The target is dihydroneopterin aldolase from Burkholderiales.

Target sequence: MFTTRGTQILNLTGLRFDANLGILEHEKNAPQPIQVDAELNLGAQPLQPRDDDITHVLDYRKVRQIIITECTAEHANLLESLIGKLAHRLMQLPGVLGVRVKIAKLEIFDDCEVAIRVETGQW

Starting minibinder sequence: MSEEEKEEIKRRIRRMLELWISGFENGLMTARRVRRAAEKLFERAKGRGLDEFLRELREEMERALRRR

In silico complex, binder last:
């Protein structure tokens, strides 16, 4: 029987791009590289579908573009504000039950990255 | 700001615009959204010895957003 179901989680891992983020003087005047990692809980899905039909699959290219746009189209002062806005937007996608997002500032220090991670919705 | 720092900033600004234009070309971002984001980006960079670069980049953006 091909109706066995399991929780499907879409992952985008290691998405790196430049963004206007932060309140420090060097942050206000130049884009900085960030990394975003996201998990989208899509809920129960057939593990063994009867056909290879993509009409029911969330388009990860759209998810990627949404992440890039939400993080880059406007300056964000606080990493906490940016990640909250991003998580909220991702929760609006059809079929998404829960969101986990991490955003890291990659160049803020020579010896570490600074990141925040949020989890919202069903997990 | 050194010439090296200025060149790095230019590269990062160009990459950001390229990501938005790619989104537009793939039907994932409207031209209006790209223009709005670019306006904010250019305004933040204005007056740092980058004005000629930003003018050229705006022209490049408008050519990319126009459909034929």
């Amino acid at each position: 029987m091909f109706t066995t179901r399991g929780t499907q989680i879409l992952n985008l891992t290691g998405l790196r791009f430049d963004a206007n983020l932060g309140i420090l003087e060097h942050e206000k005047n130049a884009p900085q590289p960030i990394q975003v990692d996201a998990e989208l809980n899509l809920g129960a899905q057939p593990l063994q579908p009867r056909d290879d039909d993509i009409t029911h699959v969330l388009d990860y290219r759209k998810v990627r573009q949404i992440i890039i746009t939400e993080c880059t189209a406007e300056h964000a002062n606080l990493l906490e504000s940016l990640i909250g806005k991003l998580a909220h937007r991702l929760m609006q996608l059809p079929g998404v039950l829960g969101v986990r997002v991490k955003i890291a500032k990659l160049e803020i220090f020579d010896d570490c990255e600074v990141a925040i991670r949020v989890e919202t919705g069903q997990w | 700001m050194s010439e090296e720092e200025k060149e790095e900033i230019k590269r990062r600004i160009r990459r950001m615009l390229e990501l938005w234009i790619s989104g537009f070309e793939n039907g994932l971002m409207t031209a209006r959204r790209v223009r709005r984001a670019a306006e904010k980006l250019f305004e933040r960079a204005k007056g740092r010895g980058l004005d000629e670069f930003l003018r050229e980049l705006r022209e490049e953006m408008e050519r990319a957003l126009r459909r034929r």

All structures and outcomes described here are computed predictions, and no binding has been measured.

## Mutant 1: Leu19 and Arg44

With the parent (the best design so far, here the starting one) as the baseline, p.Leu19Tyr + p.Arg44Asn lowers predicted affinity. On binder helix 1, Tyr19 keeps leucine's contact with target Ile68 and adds target Phe17 and a backbone hydrogen bond to Gln65. On helix 2, Asn44 still bonds to the backbone of target Lys28 and meets Asn29, but loses arginine's hydrogen bond to His75. Binder Ile9 also leaves target Ala30, and binder Lys40 leaves target Glu74. The losses apparently outweigh the gains.

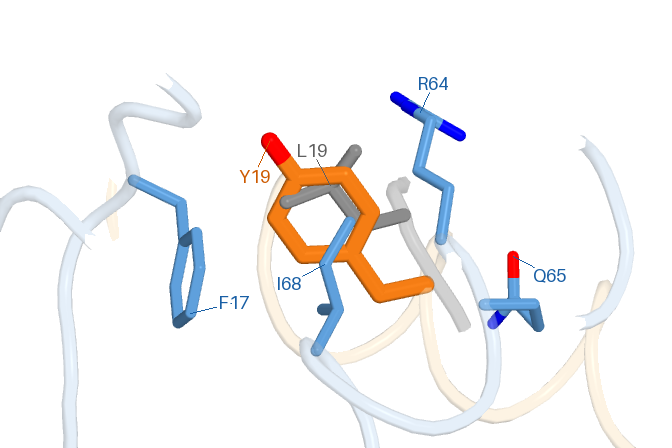
p.Leu19Tyr beside target Phe17, Gln65 and Ile68, with the old side chain gray, the new one orange and target residues blue. Only one of the repeated predictions is pictured each time, with dashes for its possible hydrogen bonds; only those that persist from model to model count as bonds in the text.

## Mutant 2: Lys40

Predicted binding under p.Lys40Leu is severely impaired. Lys40, on binder helix 2, lies against target Glu74 and forms a salt bridge with it. Leucine cannot pair with a carboxylate, and the mutant has no reliable placement, suggesting that this charge pair helps anchor the helix.

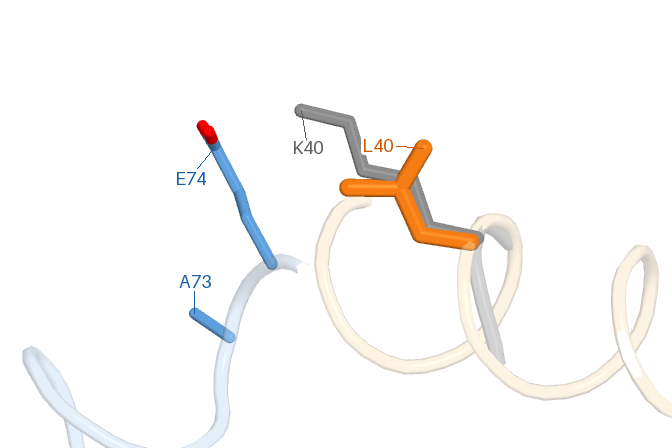
p.Lys40Leu laid onto the parent's pose, near target Ala73 and Glu74.

## Mutant 3: Arg12 and Met16

Per the model, p.Arg12Asn + p.Met16Ile probably lowers affinity sharply. On binder helix 1, Arg12 forms salt bridges with target Asp18 and Glu107 and bonds to the backbone of Pro31, while Met16 rests against target Asp18, Pro31 and Thr72. The mutant's position is uncertain. Asparagine lacks arginine's charge and reach, and branched isoleucine is less adaptable than methionine, so either could be responsible.

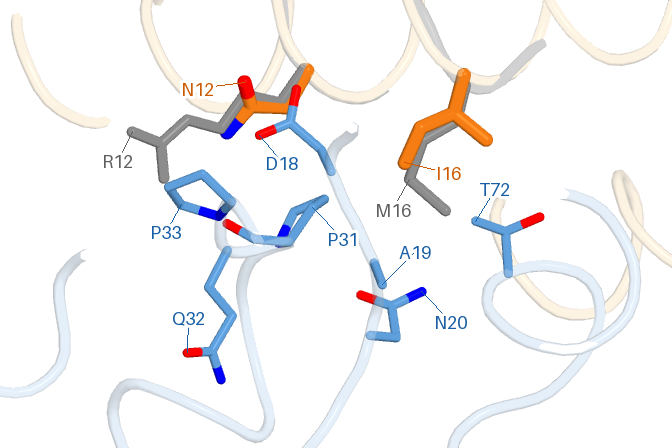
p.Arg12Asn + p.Met16Ile laid onto the parent's pose, near target Asp18, Pro31 and Thr72.

## Mutant 4: Arg15 and Arg44

Computed for p.Arg15Phe + p.Arg44Asn: much weaker binding. Phenylalanine cannot reproduce the salt bridge from binder Arg15 to target Asp18, and Asn44 probably falls short of target His75 again. No dependable complex emerges, perhaps because both helices lose a polar anchor at once.

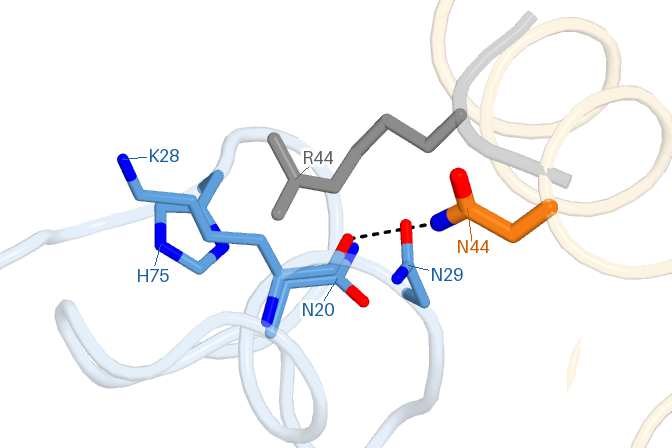
p.Arg44Asn with target Asn20, Lys28, Asn29 and His75.

## Mutant 5: Met29 and Arg44

Against the parent, p.Met29Asp + p.Arg44Asp likely loses heavily on predicted binding. Met29, in a binder loop, covers target Thr69. Aspartate offers little nonpolar surface there, and at binder position 44 it both shortens the side chain and reverses its charge. Either could explain why the mutant has no settled placement.

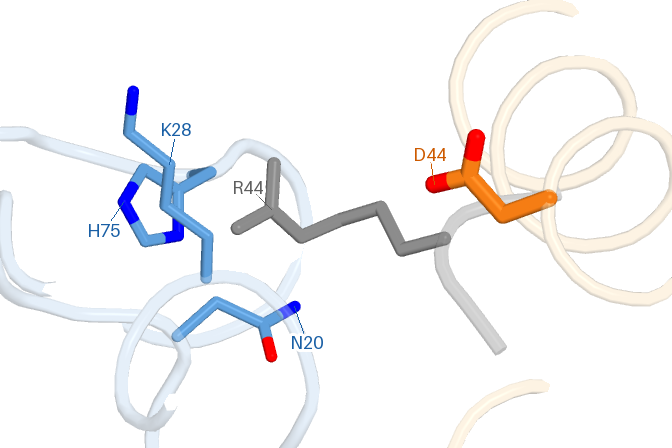
p.Arg44Asp with target Asn20, Lys28 and His75.

## Mutant 6: Leu41

The change p.Leu41Tyr is predicted to make the binder bind far worse. Leu41, on binder helix 2, only grazes target Asn20. With tyrosine the complex is too uncertain for contacts to explain the loss.

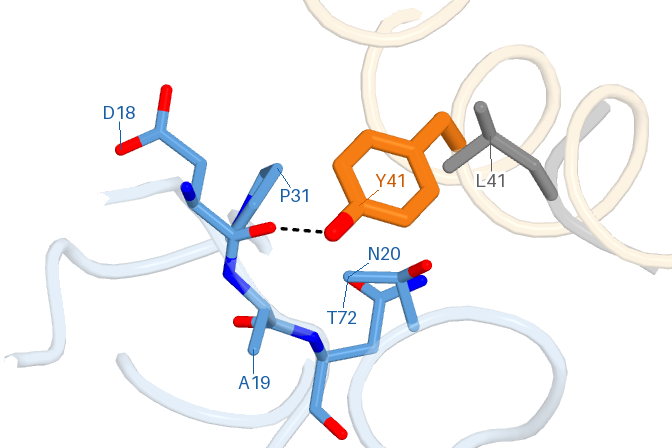
p.Leu41Tyr with target Asp18, Asn20, Pro31 and Thr72.

## Mutant 7: Leu19 and Arg33

Relative to the parent, p.Leu19Gln + p.Arg33Lys lowers predicted affinity. Binder Gln19 stays against target Ile68 and adds a backbone hydrogen bond to Gln65. Binder Arg33 skims target Thr69, Glu70 and Ala73, whereas lysine skims only Ala73. Elsewhere, binder Ile13 gains target Pro31, and binder Arg48 loses its hydrogen bond to target Asn29. A polar amide may suit the nonpolar Ile68 poorly, though the changes are not separated.

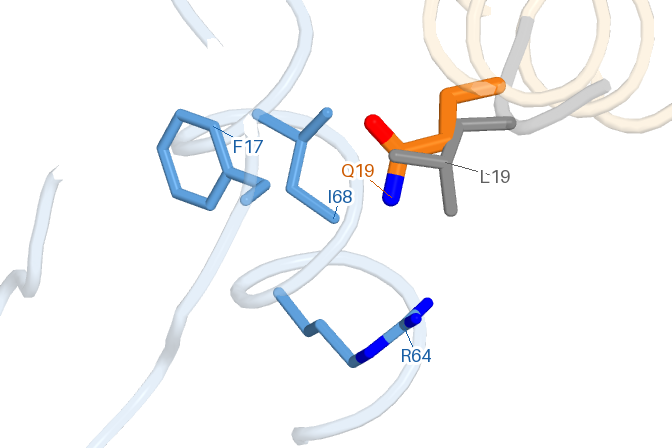
p.Leu19Gln with target Phe17, Arg64 and Ile68.

## Mutant 8: Gly23 and Ala37

Modelled binding under p.Gly23Leu + p.Ala37Arg is greatly impaired. Binder Gly23 brushes target Gln65, and binder Ala37 sits against target Ala73. Both changes put bulk where the parent has little, so crowding is a plausible cause, although there is no trustworthy structure to show it.

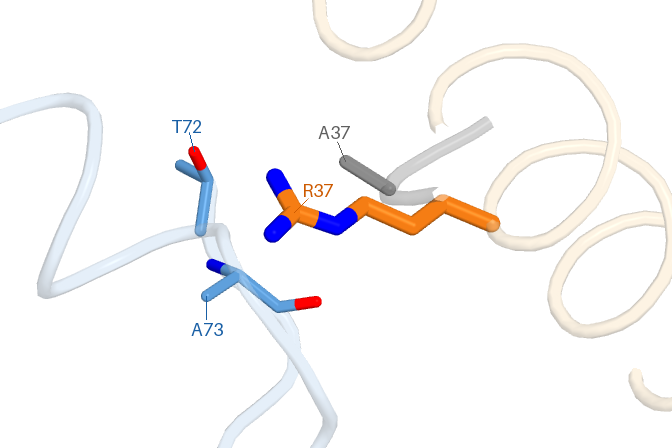
p.Ala37Arg with target Thr72 and Ala73.

## Mutant 9: Leu41

According to the model, p.Leu41Phe probably boosts affinity. Where leucine hardly reaches target Asn20, the ring lies against both Asn20 and Pro31. Binder Ile13 also meets target Pro31, while binder Met16 and Lys40 lose packing against target Asp18 and Glu74, respectively. The ring seems to fill spare room. Tyrosine differs only by a hydroxyl, so its failure suggests that this space cannot accept the extra length or polarity. This mutant becomes the parent.

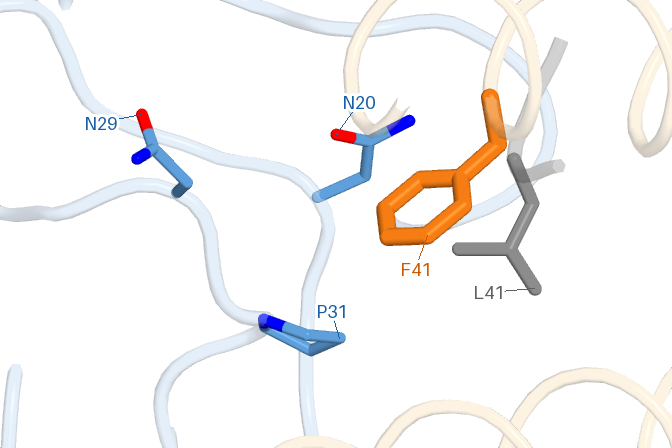
p.Leu41Phe with target Asn20, Asn29 and Pro31.

## Mutant 10: Arg15 and Leu28

The computed result for p.Arg15Lys + p.Leu28Phe is weaker binding. In the binder loop, Phe28 retains leucine's contacts with target Lys62 and Gln65 and adds Arg61, while binder Arg12 gains target Pro33. Binder Lys15, however, loses the salt bridge to target Asp18. Positive charge alone may not replace arginine's longer reach and forked hydrogen-bonding tip.

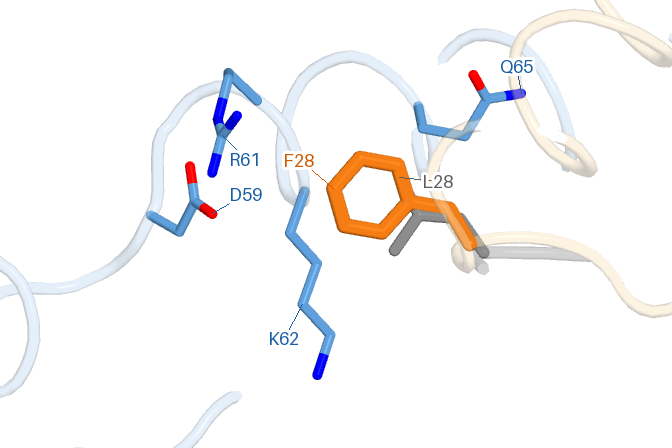
p.Leu28Phe with target Arg61, Lys62 and Gln65.

## Mutant 11: Ile9 and Ala45

Against the parent, p.Ile9His + p.Ala45Met likely wins on predicted binding. Binder His9 keeps isoleucine's contact with target Ala30 and extends to Asn29. From helix 2, binder Met45 also reaches target Asn29, where alanine has no lasting contact. Enclosing this residue from both helices may explain the gain, but neither change can be credited alone. Both pass into the new parent.

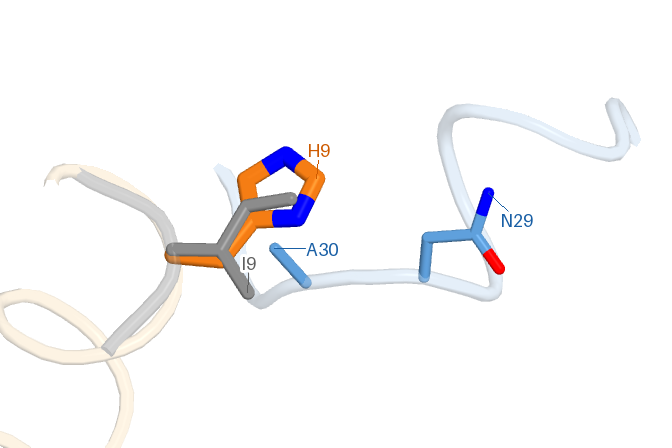
p.Ile9His with target Asn29 and Ala30.

## Mutant 12: Trp20

With p.Trp20His, the binder is expected to bind far worse. Like tryptophan, His20 on binder helix 1 touches target Thr72 and hydrogen-bonds to it, and the only loss is between binder His9 and target Asn29. The contacts do not account for so large an effect, though tryptophan's broader ring may matter.

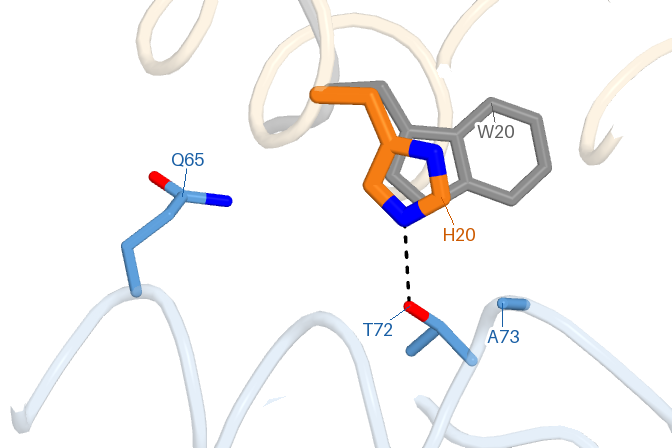
p.Trp20His with target Gln65, Thr72 and Ala73.

## Mutant 13: Ile13 and Arg44

Compared with the parent, p.Ile13Gln + p.Arg44Gln greatly lowers predicted affinity. In the parent, binder Ile13 leans on target Pro31, and binder Arg44 hydrogen-bonds to target Asn20, His75 and the Lys28 backbone. The mutant cannot be placed reliably. Glutamine is probably too polar for the first role, too short for the second, or both.

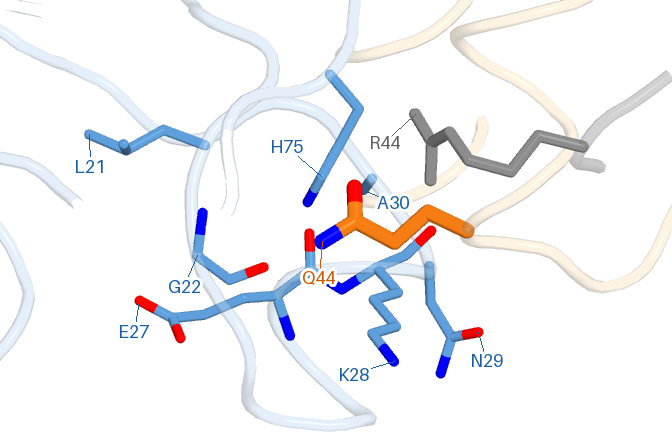
p.Arg44Gln laid onto the parent's pose, near target Lys28, Asn29 and His75.

## Mutant 14: Arg33 and Lys40

Predicted binding under p.Arg33Ala + p.Lys40Leu is strongly impaired. Binder Arg33 has only glancing contact with target Thr69 and Ala73, whereas binder Lys40 supplies the salt bridge to target Glu74. The complex is again ill-defined, and mutant 2 suggests that losing the lysine is enough.

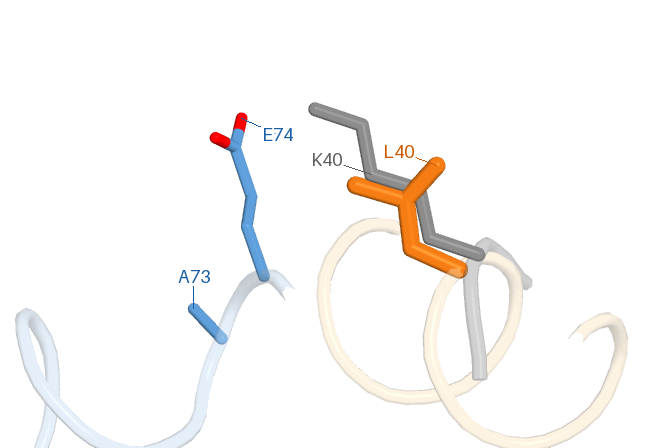
p.Lys40Leu laid onto the parent's pose, beside target Ala73 and Glu74.

## Mutant 15: Gly23 and Arg48

Computed for p.Gly23Ser + p.Arg48Asn: much weaker binding. Binder Ser23 gains a hydrogen bond to target Thr69, but Asn48, in a binder loop, gives up arginine's salt bridge to target Glu25 and hydrogen bond to Asn29. Contacts also shift along helix 1: binder Met16 and Leu19 gain target Ala19 and Phe17, while binder His9 loses target Asn29 and binder Arg12 its bond to the Pro31 backbone. The new contacts apparently cannot repay these losses.

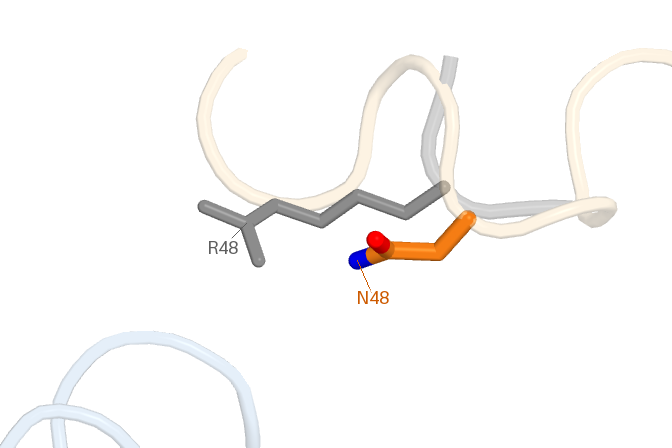
p.Arg48Asn with the parent laid onto the mutant's pose and no target residue near enough to draw.

## Mutant 16: Leu28 and Met61

Against the parent, p.Leu28Phe + p.Met61Leu likely wins on modelled binding. Binder Phe28 touches target Arg61, Lys62 and Gln65, as leucine does in this parent. Binder position 61, on helix 3, has no persistent target contact before or after, and binder Met16 loses target Asn20. The contacts leave the gain unexplained, although the result points to p.Arg15Lys as the likelier liability in mutant 10. Both changes are carried forward.

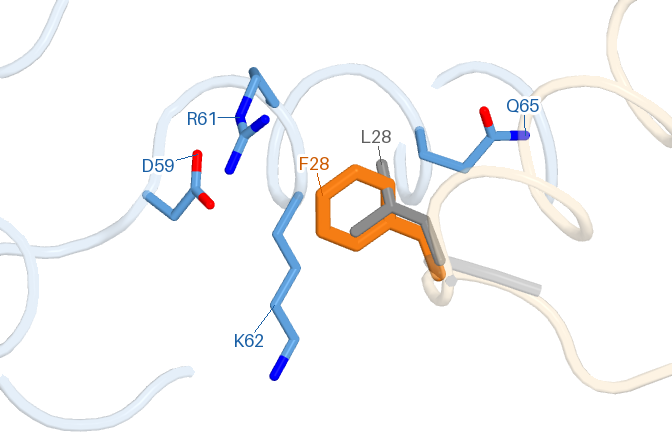
p.Leu28Phe with target Asp59, Arg61, Lys62 and Gln65.

## Mutant 17: Leu19

The change p.Leu19Gln is predicted to make the binder bind far worse. Binder Leu19 rests against target Ile68, whereas Gln19 only skirts target Glu25 and His26, implying a different placement of the binder. Binder His9 and Met29 also lose target Asn29 and Gln65, respectively. Together with mutant 7, this suggests that position 19 needs a nonpolar side chain.

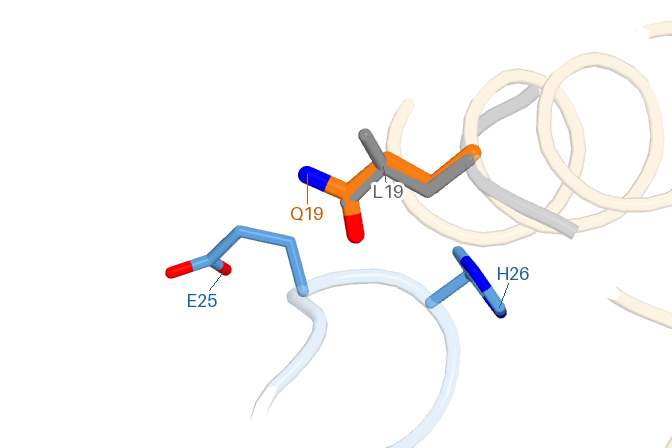
p.Leu19Gln with the parent laid onto the mutant's pose, near target Glu25 and His26.

## The resulting design

The best design is mutant 16, which carries p.Ile9His + p.Leu28Phe + p.Leu41Phe + p.Ala45Met + p.Met61Leu. Its interface is confidently modelled, and its predicted binding is far better than that of the starting design.

Final sequence: MSEEEKEEHKRRIRRMLELWISGFENGFMTARRVRRAAEKFFERMKGRGLDEFLRELREELERALRRR

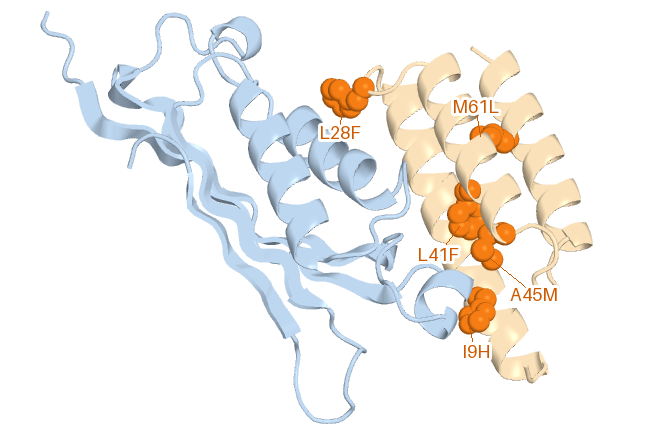
The final complex, with the target pale blue, the binder pale orange and side chains that differ from the start as orange spheres.

## What the target wants

The predictions favor long, basic binder side chains opposite the target's acids: Arg12 for Glu107, Arg15 for Asp18, Arg33 for Glu70, Lys40 for Glu74 and Arg48 for Glu25. Binder Arg44 adds hydrogen bonds to target Asn20, Lys28 and His75. Of these binder residues, only Lys40 is tested alone.

They also favor close, largely nonpolar packing, with binder Ile13, Met16 and Phe41 around target Pro31, binder Leu19 on target Ile68, and binder Trp20 on target Thr72. Binder His9 and Met45 are favored together around target Asn29, as is binder Phe28 when accompanied by Leu61.

In the binder, the predictions argue against shortening or neutralizing the basic residues, and against tyrosine at 41, histidine at 20 and glutamine at 19. On the weaker evidence of paired changes, they also disfavor tyrosine at 19, aspartate at 29 and added bulk at 23 and 37.